Mutational analysis of an antibody Fv against a bacterial DUF5348 domain-containing protein

Target, a bacterial DUF5348 domain-containing protein (possibly a single domain of it): MVKKVLQIGYEPERDRLTWDGWDIHCGQGLDVLLPDRLGGGTWRPVSFEYNSEGWYMPGCPGVSPVGLWARESKDG

Starting Fv: VH: QVQLVQSGGEVKKPGASVKVSCKASGYTSTDLSISWVRQAPGQGLEWMGWIDTDRRTIKYAQKVQGRVSMTIDTHTSTANMELRSLRSDDTAVYYCAKSIEFYRSSKSRRSSLVWGQGTTVTVSS VL: DVVMTQSPLSLPVTLGQPASISCRSSQSLLYSDGNTYLSWFQQRPGQSPRRLIYKLSNRESGVPDRFSGSGSGTDFTLKISRVEAEDVGVYYCMQTLQLPHTFGGGTKVEIK

In silico complex, binder last:
């Protein structure tokens, strides 16, 4: 009953974010671990979208999803 | 299991347009990504571009930029490639291709690439 | 654009003997994820291309284990350990690290 915590990947060949061996599609969500002001991290629920500059997370300007630690969204 | 079936061959005059269709079957997702590649007679393979409905993106090779349009009808799972202002050097076999990803675990992911049968386009005066 | 150069252009082979095809890229195909984005394709006479190898050395499902890919960031080799009659055709390398994706010029394999 341990939730997976894995890094978000990227496949340049297909221009595709991946997580846990699955493709990430627009509108899908995960919790990601982001830095906080206390020197640690905070889990934040995010979704993934795509625009002219590539993959991004709405509400997280300037933060690349690639390489972030992620887990399945809370409660589902 | 996944099959790509393309429209039949066509003969066109210079300056005309051609539309090549590519229907995917055995595929259940509404997210469809199709690549297009062509091969002139006796020549090698040339990437033309790709279209992705999930990301809503289209990328064209610069050599055909401005003359090509790629679309996908997700209801019929059919991709179309239209090439306008045809020249004799557009004579080629046109292929669609699709990557199929098989997920078994994060370390057991497998990939397969499926090709259509090809569509011969002949441009002659 | 990344230029892909294959050699030889034509490769006559003897059944049951090994064969080797070379491909060179104008830039490294190694990505920061540790993968090398180089694929090999086979096109039998009168057929569509089919992918044999992806990401340098991974065999596509259904491809016989007599085919293997290897290389470095810019120099690549496809090997056939024991050529069979069905291996006749043209072989292409392809880079998929950068757009546009680009192919080598091809190597025609034929039986002596």
């Amino acid at each position: 009953m341990v939730k997976k915590v894995l890094q978000i990947g990227y496949e340049p060949e297909r221009d595709r974010l991946t997580w846990d061996g699955w493709d990430i599609h627009c509108g899908q969500g995960l919790d990601v671990l982001l830095p906080d002001r206390l020197g640690g991290g905070t889990w934040r629920p995010v979704s993934f979208e795509y625009n002219s500059e590539g993959w991004y997370m709405p509400g997280c300007p300037g933060v690349s999803p690639v390489g972030l630690w992620a887990r399945e969204s809370k409660d589902g | 299991q996944v099959q790509l079936v393309q429209s039949g061959g066509e003969v066109k005059k210079p300056g005309a347009s051609v539309k090549v269709s590519c229907k995917a079957s055995g595929y259940t997702s509404t997210d469809l990504s199709i690549s297009w590649v062509r091969q002139a007679p006796g020549q090698g393979l040339e990437w033309m571009g790709w279209i992705d409905t999930d990301r809503r993106t289209i990328k064209y090779a610069q050599k055909v930029q401005g003359r090509v349009s790629m679309t996908i009808d997700t209801h019929t799972s059919t991709a179309n490639m239209e090439l306008r202002s045809l020249r004799s050097d557009d004579t080629a076999v046109y292929y669609c291709a699709k990557s199929i990803e098989f997920y078994r675990s994060s370390k057991s992911r497998r990939s397969s690439l499926v090709w259509g049968q090809g569509t011969t386009v002949t441009v002659s005066s | 654009d990344v230029v892909m150069t294959q050699s030889p252009l034509s490769l006559p082979v003897t059944l049951g003997q090994p064969a080797s095809i070379s491909c060179r890229s104008s830039q490294s195909l190694l990505y920061s994820d540790g993968n090398t984005y180089l694929s090999w394709f086979q096109q039998r006479p009168g057929q569509s291309p089919r992918r044999l190898i992806y990401k340098l050395s991974n065999r596509e499902s259904g491809v016989p284990d007599r085919f293997s890919g290897s290389g470095s960031g810019t120099d690549f080799t496809l090997k056939i350990s024991r050529v069979e009659a069905e291996d006749v055709g043209v072989y292409y390398c392809m880079q998929t690290l950068q757009l546009p994706h680009t192919f080598g010029g091809g190597t025609k394999v034929e039986i002596k």

The site on the target comprises Tyr10 to Arg16, Thr18, a loop from Asp20 to Cys26, and Tyr50 and Trp55. Antibody residues carry the prefix H: (heavy chain) or L: (light chain), target residues carry none, and numbering is sequential along each chain. All structures are computed, and every effect on binding is a prediction rather than a measurement. Each mutant is made from, and compared with, the best design so far, called the parent.

The first mutant pairs H:p.Tyr103Arg with L:p.Tyr31Arg and is predicted to destabilize the complex severely. In the parent, H:Tyr103 of CDR-H3 rests against Trp22, and L:Tyr31 of CDR-L1 against Tyr10 and Pro12. The mutant cannot be placed reliably on the target. Flexible, charged side chains may be poor partners for these rings, but the two effects cannot be separated.

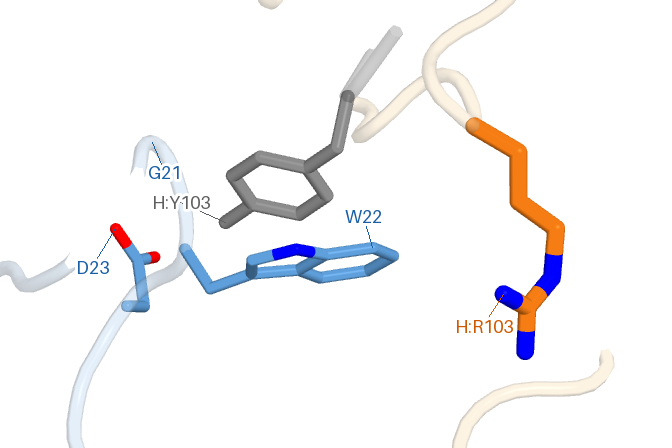
H:p.Tyr103Arg, overlaid on the parent's pose near Gly21, Trp22 and Asp23, with the old side chain gray, the new one orange and target residues blue. Here and below, any dashes link polar atoms that lie close in one sampled model; the description keeps to bonds found in a majority of the models.

Combining H:p.Arg55Lys with L:p.Tyr37Arg gives a large predicted loss. H:Arg55 in CDR-H2 hydrogen-bonds to the backbone of Arg14 and Asp15, forms a salt bridge with Asp15 and lies against Tyr50 and Trp55, while L:Tyr37 in CDR-L1 covers Pro12 and Glu13. No dependable binding mode emerges for the mutant. Lysine keeps the charge but lacks the branched hydrogen-bonding group of arginine, which may matter, as may the loss of the light-chain ring.

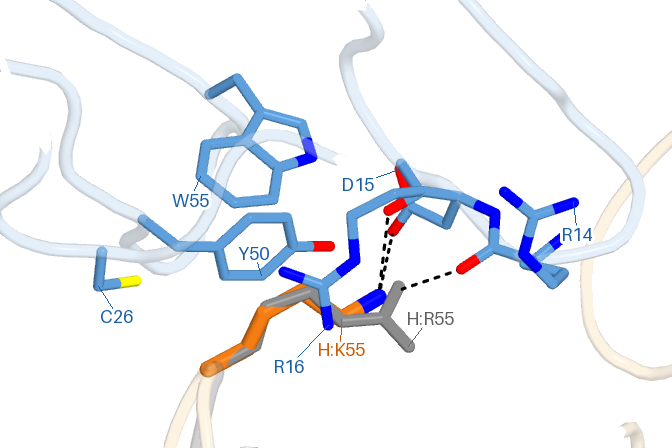
H:p.Arg55Lys beside target Arg14, Asp15, Tyr50 and Trp55.

H:p.Tyr103Phe is predicted to be harmless, though no improvement, and is not retained. Phenylalanine keeps the contact with Trp22 and also meets Gly21, suggesting that the ring suffices without its hydroxyl.

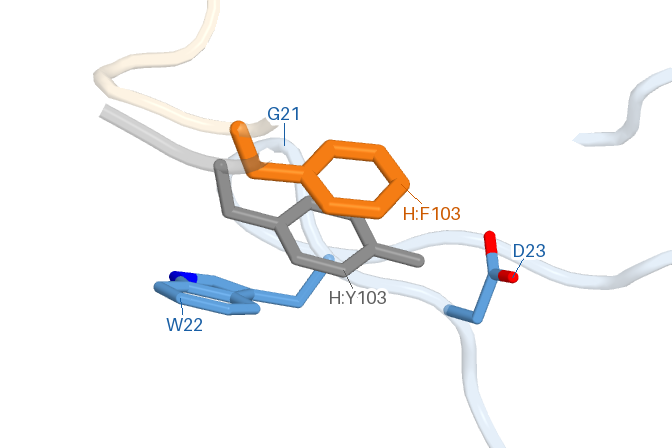
H:p.Tyr103Phe with target Gly21, Trp22 and Asp23.

L:p.Thr96Val is predicted to stabilize the complex, and this mutant becomes the parent. The threonine, in CDR-L3, both touches Glu13 and hydrogen-bonds to it. Valine has nearly the same shape, with a methyl in place of the hydroxyl, and keeps only the packing. The contacts alone do not explain the gain; perhaps the hydrogen bond does not repay the cost of removing water from the hydroxyl.

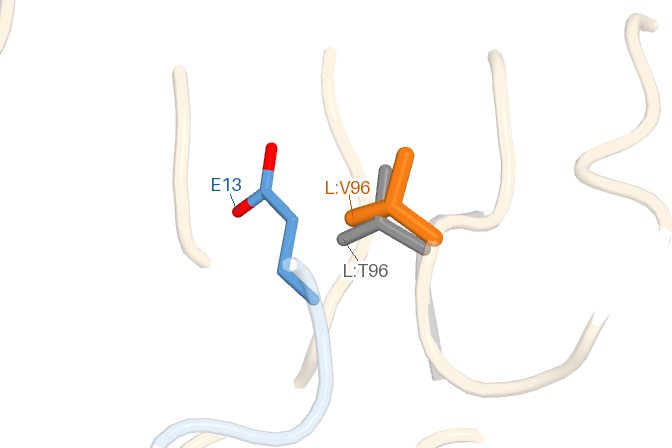
L:p.Thr96Val next to target Glu13.

With H:p.Asp31Gly and H:p.Asp54Glu, the modelled interaction gets weaker. Glycine in CDR-H1 gives up the hydrogen bond and packing between H:Asp31 and His25. In CDR-H2, H:Glu54 reproduces the contacts of aspartate with Arg16, His25 and Cys26. Nearby, however, H:Trp50 loses Arg14 and Asp15, and H:Asp52 loses its salt bridge to Arg16. New links from H:Glu101 to Arg16 and from the H:Phe102 backbone to Asp23 apparently do not compensate. Either mutation could drive this rearrangement.

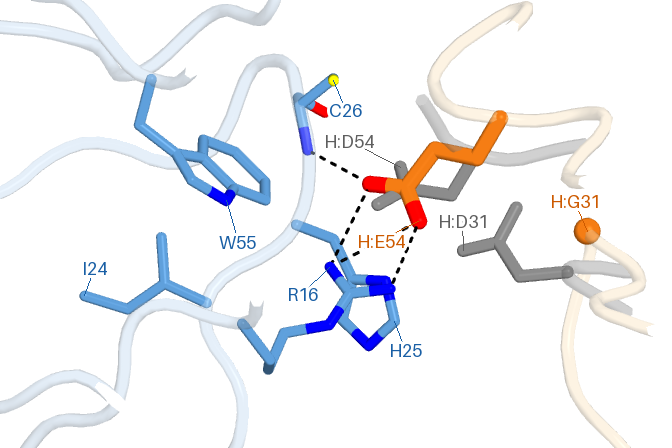
H:p.Asp54Glu and H:p.Asp31Gly around target Arg16, His25 and Cys26.

The mutant carrying H:p.Arg55Ile and H:p.Ser105Asp underperforms in silico. Isoleucine still touches Asp15, Tyr50 and Trp55 but cannot supply the backbone hydrogen bonds or the salt bridge, and H:Thr57 parts from Tyr50. Position H:105 in CDR-H3 makes no consistent contact with either side chain, so the missing arginine is the likelier cause.

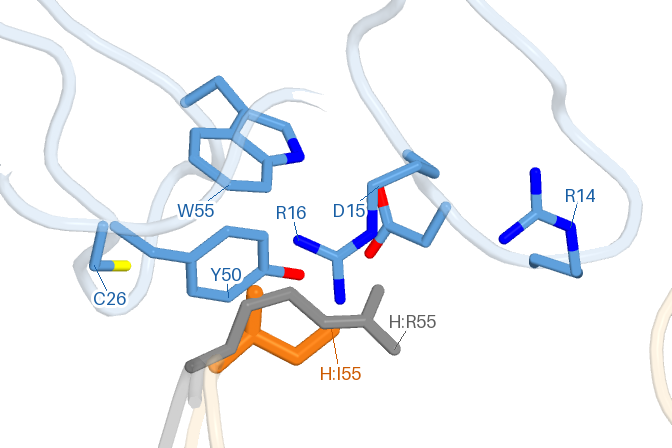
H:p.Arg55Ile among target Arg14, Asp15, Tyr50 and Trp55.

L:p.Leu97Phe is predicted to be very harmful. L:Leu97 in CDR-L3 sits against Pro12, whereas the mutant has no trustworthy placement. Both side chains are hydrophobic, so the bulk and rigidity of the ring are the probable difficulty.

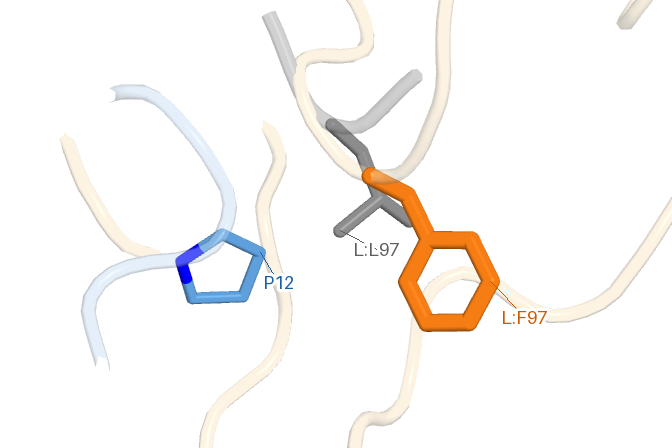
L:p.Leu97Phe and target Pro12.

A predicted loss follows from L:p.Tyr37Leu together with L:p.Leu97Ile. L:Leu37 keeps Pro12 but no longer reaches Glu13, and L:Ile97, branched closer to the backbone than leucine, has no stable contact with Pro12. L:His101 now meets Glu13, while H:Glu101 stops packing against Arg14. Both mutations thin the cover over Pro12 and Glu13, and either could be responsible.

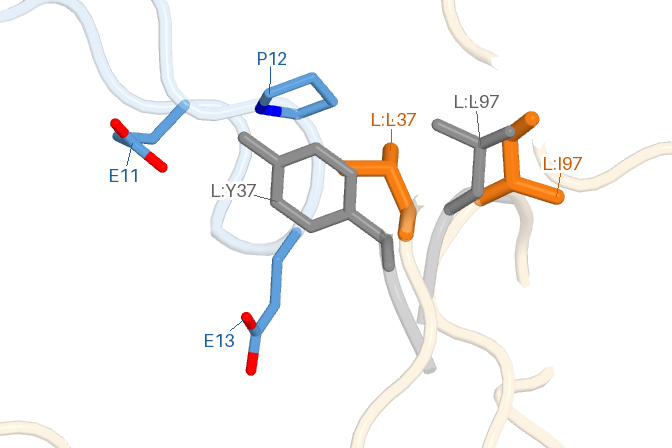
L:p.Tyr37Leu and L:p.Leu97Ile near target Glu11, Pro12 and Glu13.

The mutant with H:p.Thr57Ser and L:p.Tyr31Phe outperforms the parent in silico, and both mutations are carried forward alongside L:Val96. H:Ser57 in CDR-H2 keeps the contact with Tyr50 despite lacking a methyl group, and L:Phe31 stays against Tyr10 and Pro12 without the hydroxyl. Elsewhere, H:Asp54 loses its hydrogen bond to His25. These contacts offer no clear reason for the improvement.

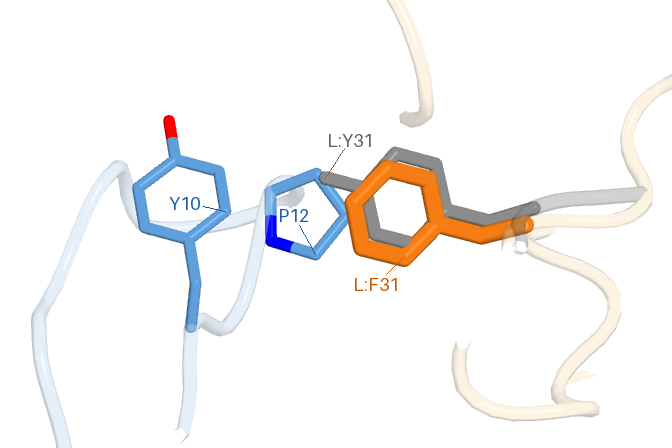
L:p.Tyr31Phe beside target Tyr10 and Pro12.

H:p.Phe102Tyr with H:p.Ser108Thr leaves the modelled interaction essentially unchanged, and the parent stays. Neither CDR-H3 position engages the target steadily before or after mutation. A hydrogen bond that the current parent makes from H:Tyr103 to Asp23 disappears at no evident cost.

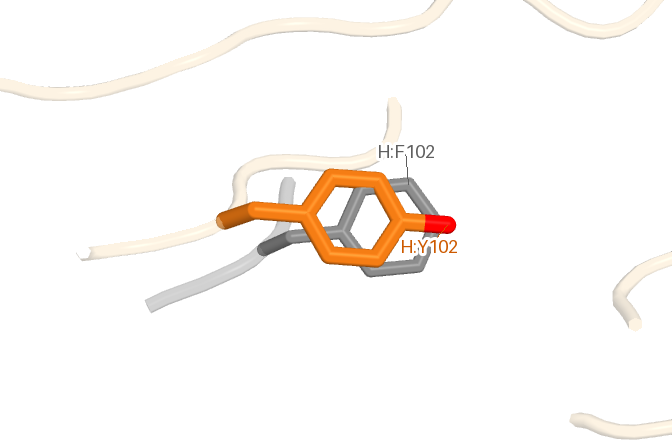
H:p.Phe102Tyr, with no target residue near enough to be drawn.

Together, H:p.Arg55Leu and H:p.Phe102Tyr are predicted to destabilize the complex. Leucine lies against Arg16, Tyr50 and Trp55 but forfeits the hydrogen bonds to the backbone of Arg14 and Asp15. H:Asp54 regains its bond to His25 and loses its packing against Cys26. H:Tyr102 still has no lasting contact, which points toward H:Leu55 as the cause.

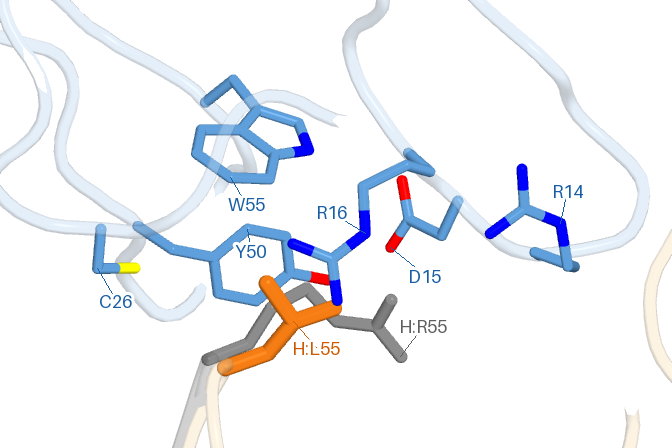
H:p.Arg55Leu with target Arg14, Asp15, Arg16, Tyr50 and Trp55.

H:p.Arg55Leu on its own is predicted to be harmful, so the preceding loss does not require H:Tyr102. The same backbone bonds vanish and H:Asp54 changes in the same way, while H:Trp50 loses Glu13 and H:Tyr103 loses Gly21. Removing a positive charge close to Arg16 might seem favorable, but the hydrogen bonds of arginine appear to outweigh that repulsion.

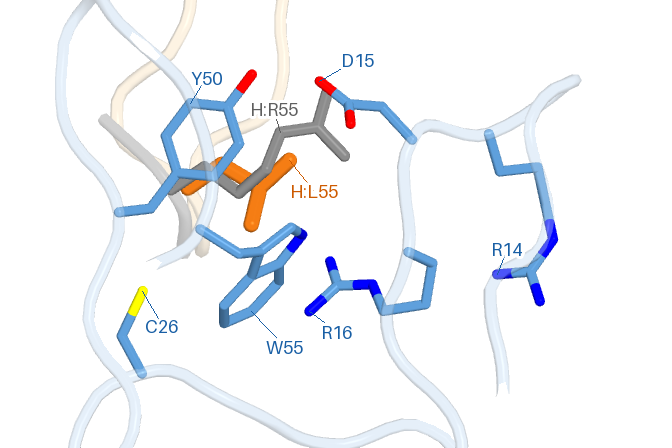
H:p.Arg55Leu as a single mutation, near target Arg14, Asp15, Arg16, Tyr50 and Trp55.

Introducing H:p.Asp31Trp and L:p.Phe31Leu makes the modelled interaction weaker. Tryptophan replaces the hydrogen bond to His25 with packing, and leucine retains Pro12 but not Tyr10. H:Glu101 also loses its salt bridge and packing with Arg14, which H:Ser99 now touches, and H:Tyr103 leaves Gly21. Lost polar contacts and lost aromatic packing are both plausible causes.

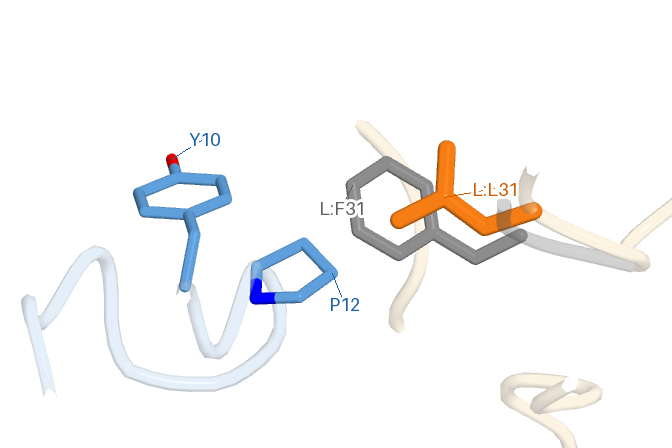
L:p.Phe31Leu near target Tyr10 and Pro12.

The reversion L:p.Phe31Tyr is predicted to be neutral and is not adopted. Both rings contact Tyr10 and Pro12. Because restoring the hydroxyl changes little, the earlier paired gain probably owes more to H:p.Thr57Ser.

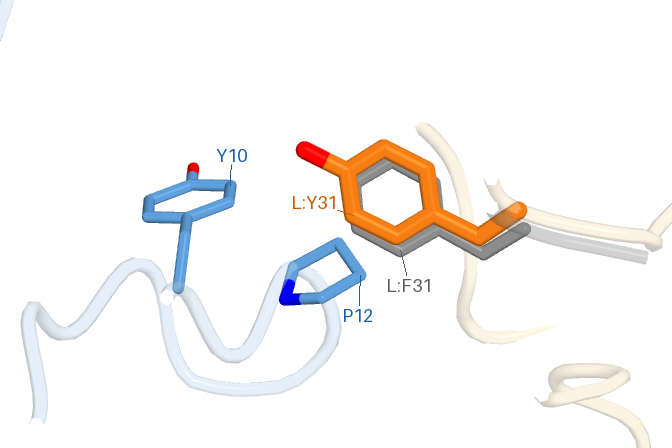
L:p.Phe31Tyr with target Tyr10 and Pro12.

L:p.Leu97Asn produces a large predicted loss. Asparagine only grazes Pro12, and the bond from H:Tyr103 to Asp23 is lost. That bond has already seemed dispensable, so the likelier explanation is that a polar amide cannot replace leucine against the nonpolar proline ring. Taken with the phenylalanine and isoleucine mutants, this suggests that both shape and hydrophobicity matter here.

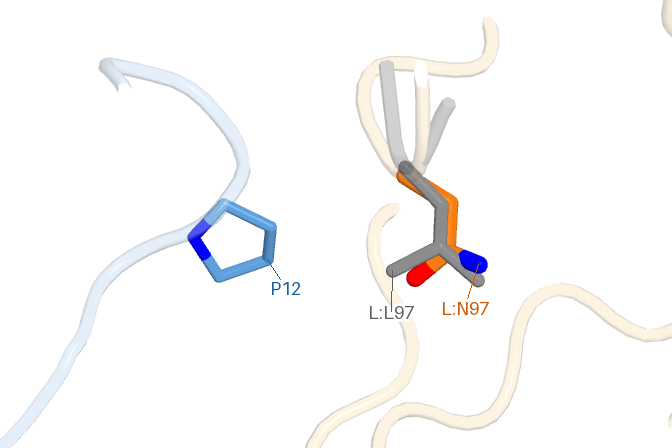
L:p.Leu97Asn next to target Pro12.

The best design overall carries H:p.Thr57Ser, L:p.Tyr31Phe and L:p.Thr96Val. It far outperforms the starting Fv in silico, although its interface is predicted with only moderate confidence.

Final Fv: VH: QVQLVQSGGEVKKPGASVKVSCKASGYTSTDLSISWVRQAPGQGLEWMGWIDTDRRSIKYAQKVQGRVSMTIDTHTSTANMELRSLRSDDTAVYYCAKSIEFYRSSKSRRSSLVWGQGTTVTVSS VL: DVVMTQSPLSLPVTLGQPASISCRSSQSLLFSDGNTYLSWFQQRPGQSPRRLIYKLSNRESGVPDRFSGSGSGTDFTLKISRVEAEDVGVYYCMQVLQLPHTFGGGTKVEIK

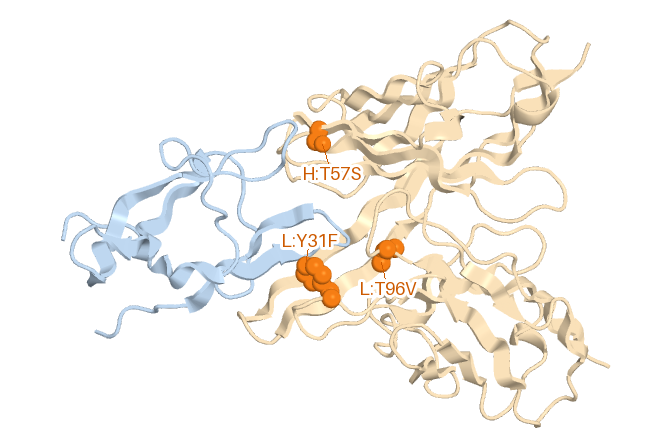
The whole final complex, with the target pale blue, the antibody pale orange and the side chains that differ from the start as orange spheres.

Around target Tyr10, Pro12 and Glu13, the predictions favor close, largely nonpolar packing: leucine at L:97, valine over threonine at L:96, and phenylalanine or tyrosine at L:31. L:Tyr37 appears worth keeping, although it is only replaced in double mutants. In the heavy chain, they favor arginine at H:55 for hydrogen bonds to the backbone of Arg14 and Asp15, an aromatic ring at H:103 against Trp22, and probably serine at H:57 against Tyr50.

The best model also keeps H:Trp50 across Glu13 to Asp15, along with a polar network that is not tested residue by residue. H:Asp52 and H:Asp54 pair with Arg16, H:Glu101 with Arg14 and H:Asp31 with His25, while L:Arg51, L:Lys55 and H:Arg109 meet the acidic Glu11, Glu13 and Asp23. The predictions disfavor aliphatic replacements at H:55 and bulky aromatic or polar ones at L:97. Less certainly, since the evidence comes from paired mutations, they disfavor exchanging interface rings for arginine or leucine, or removing H:Asp31.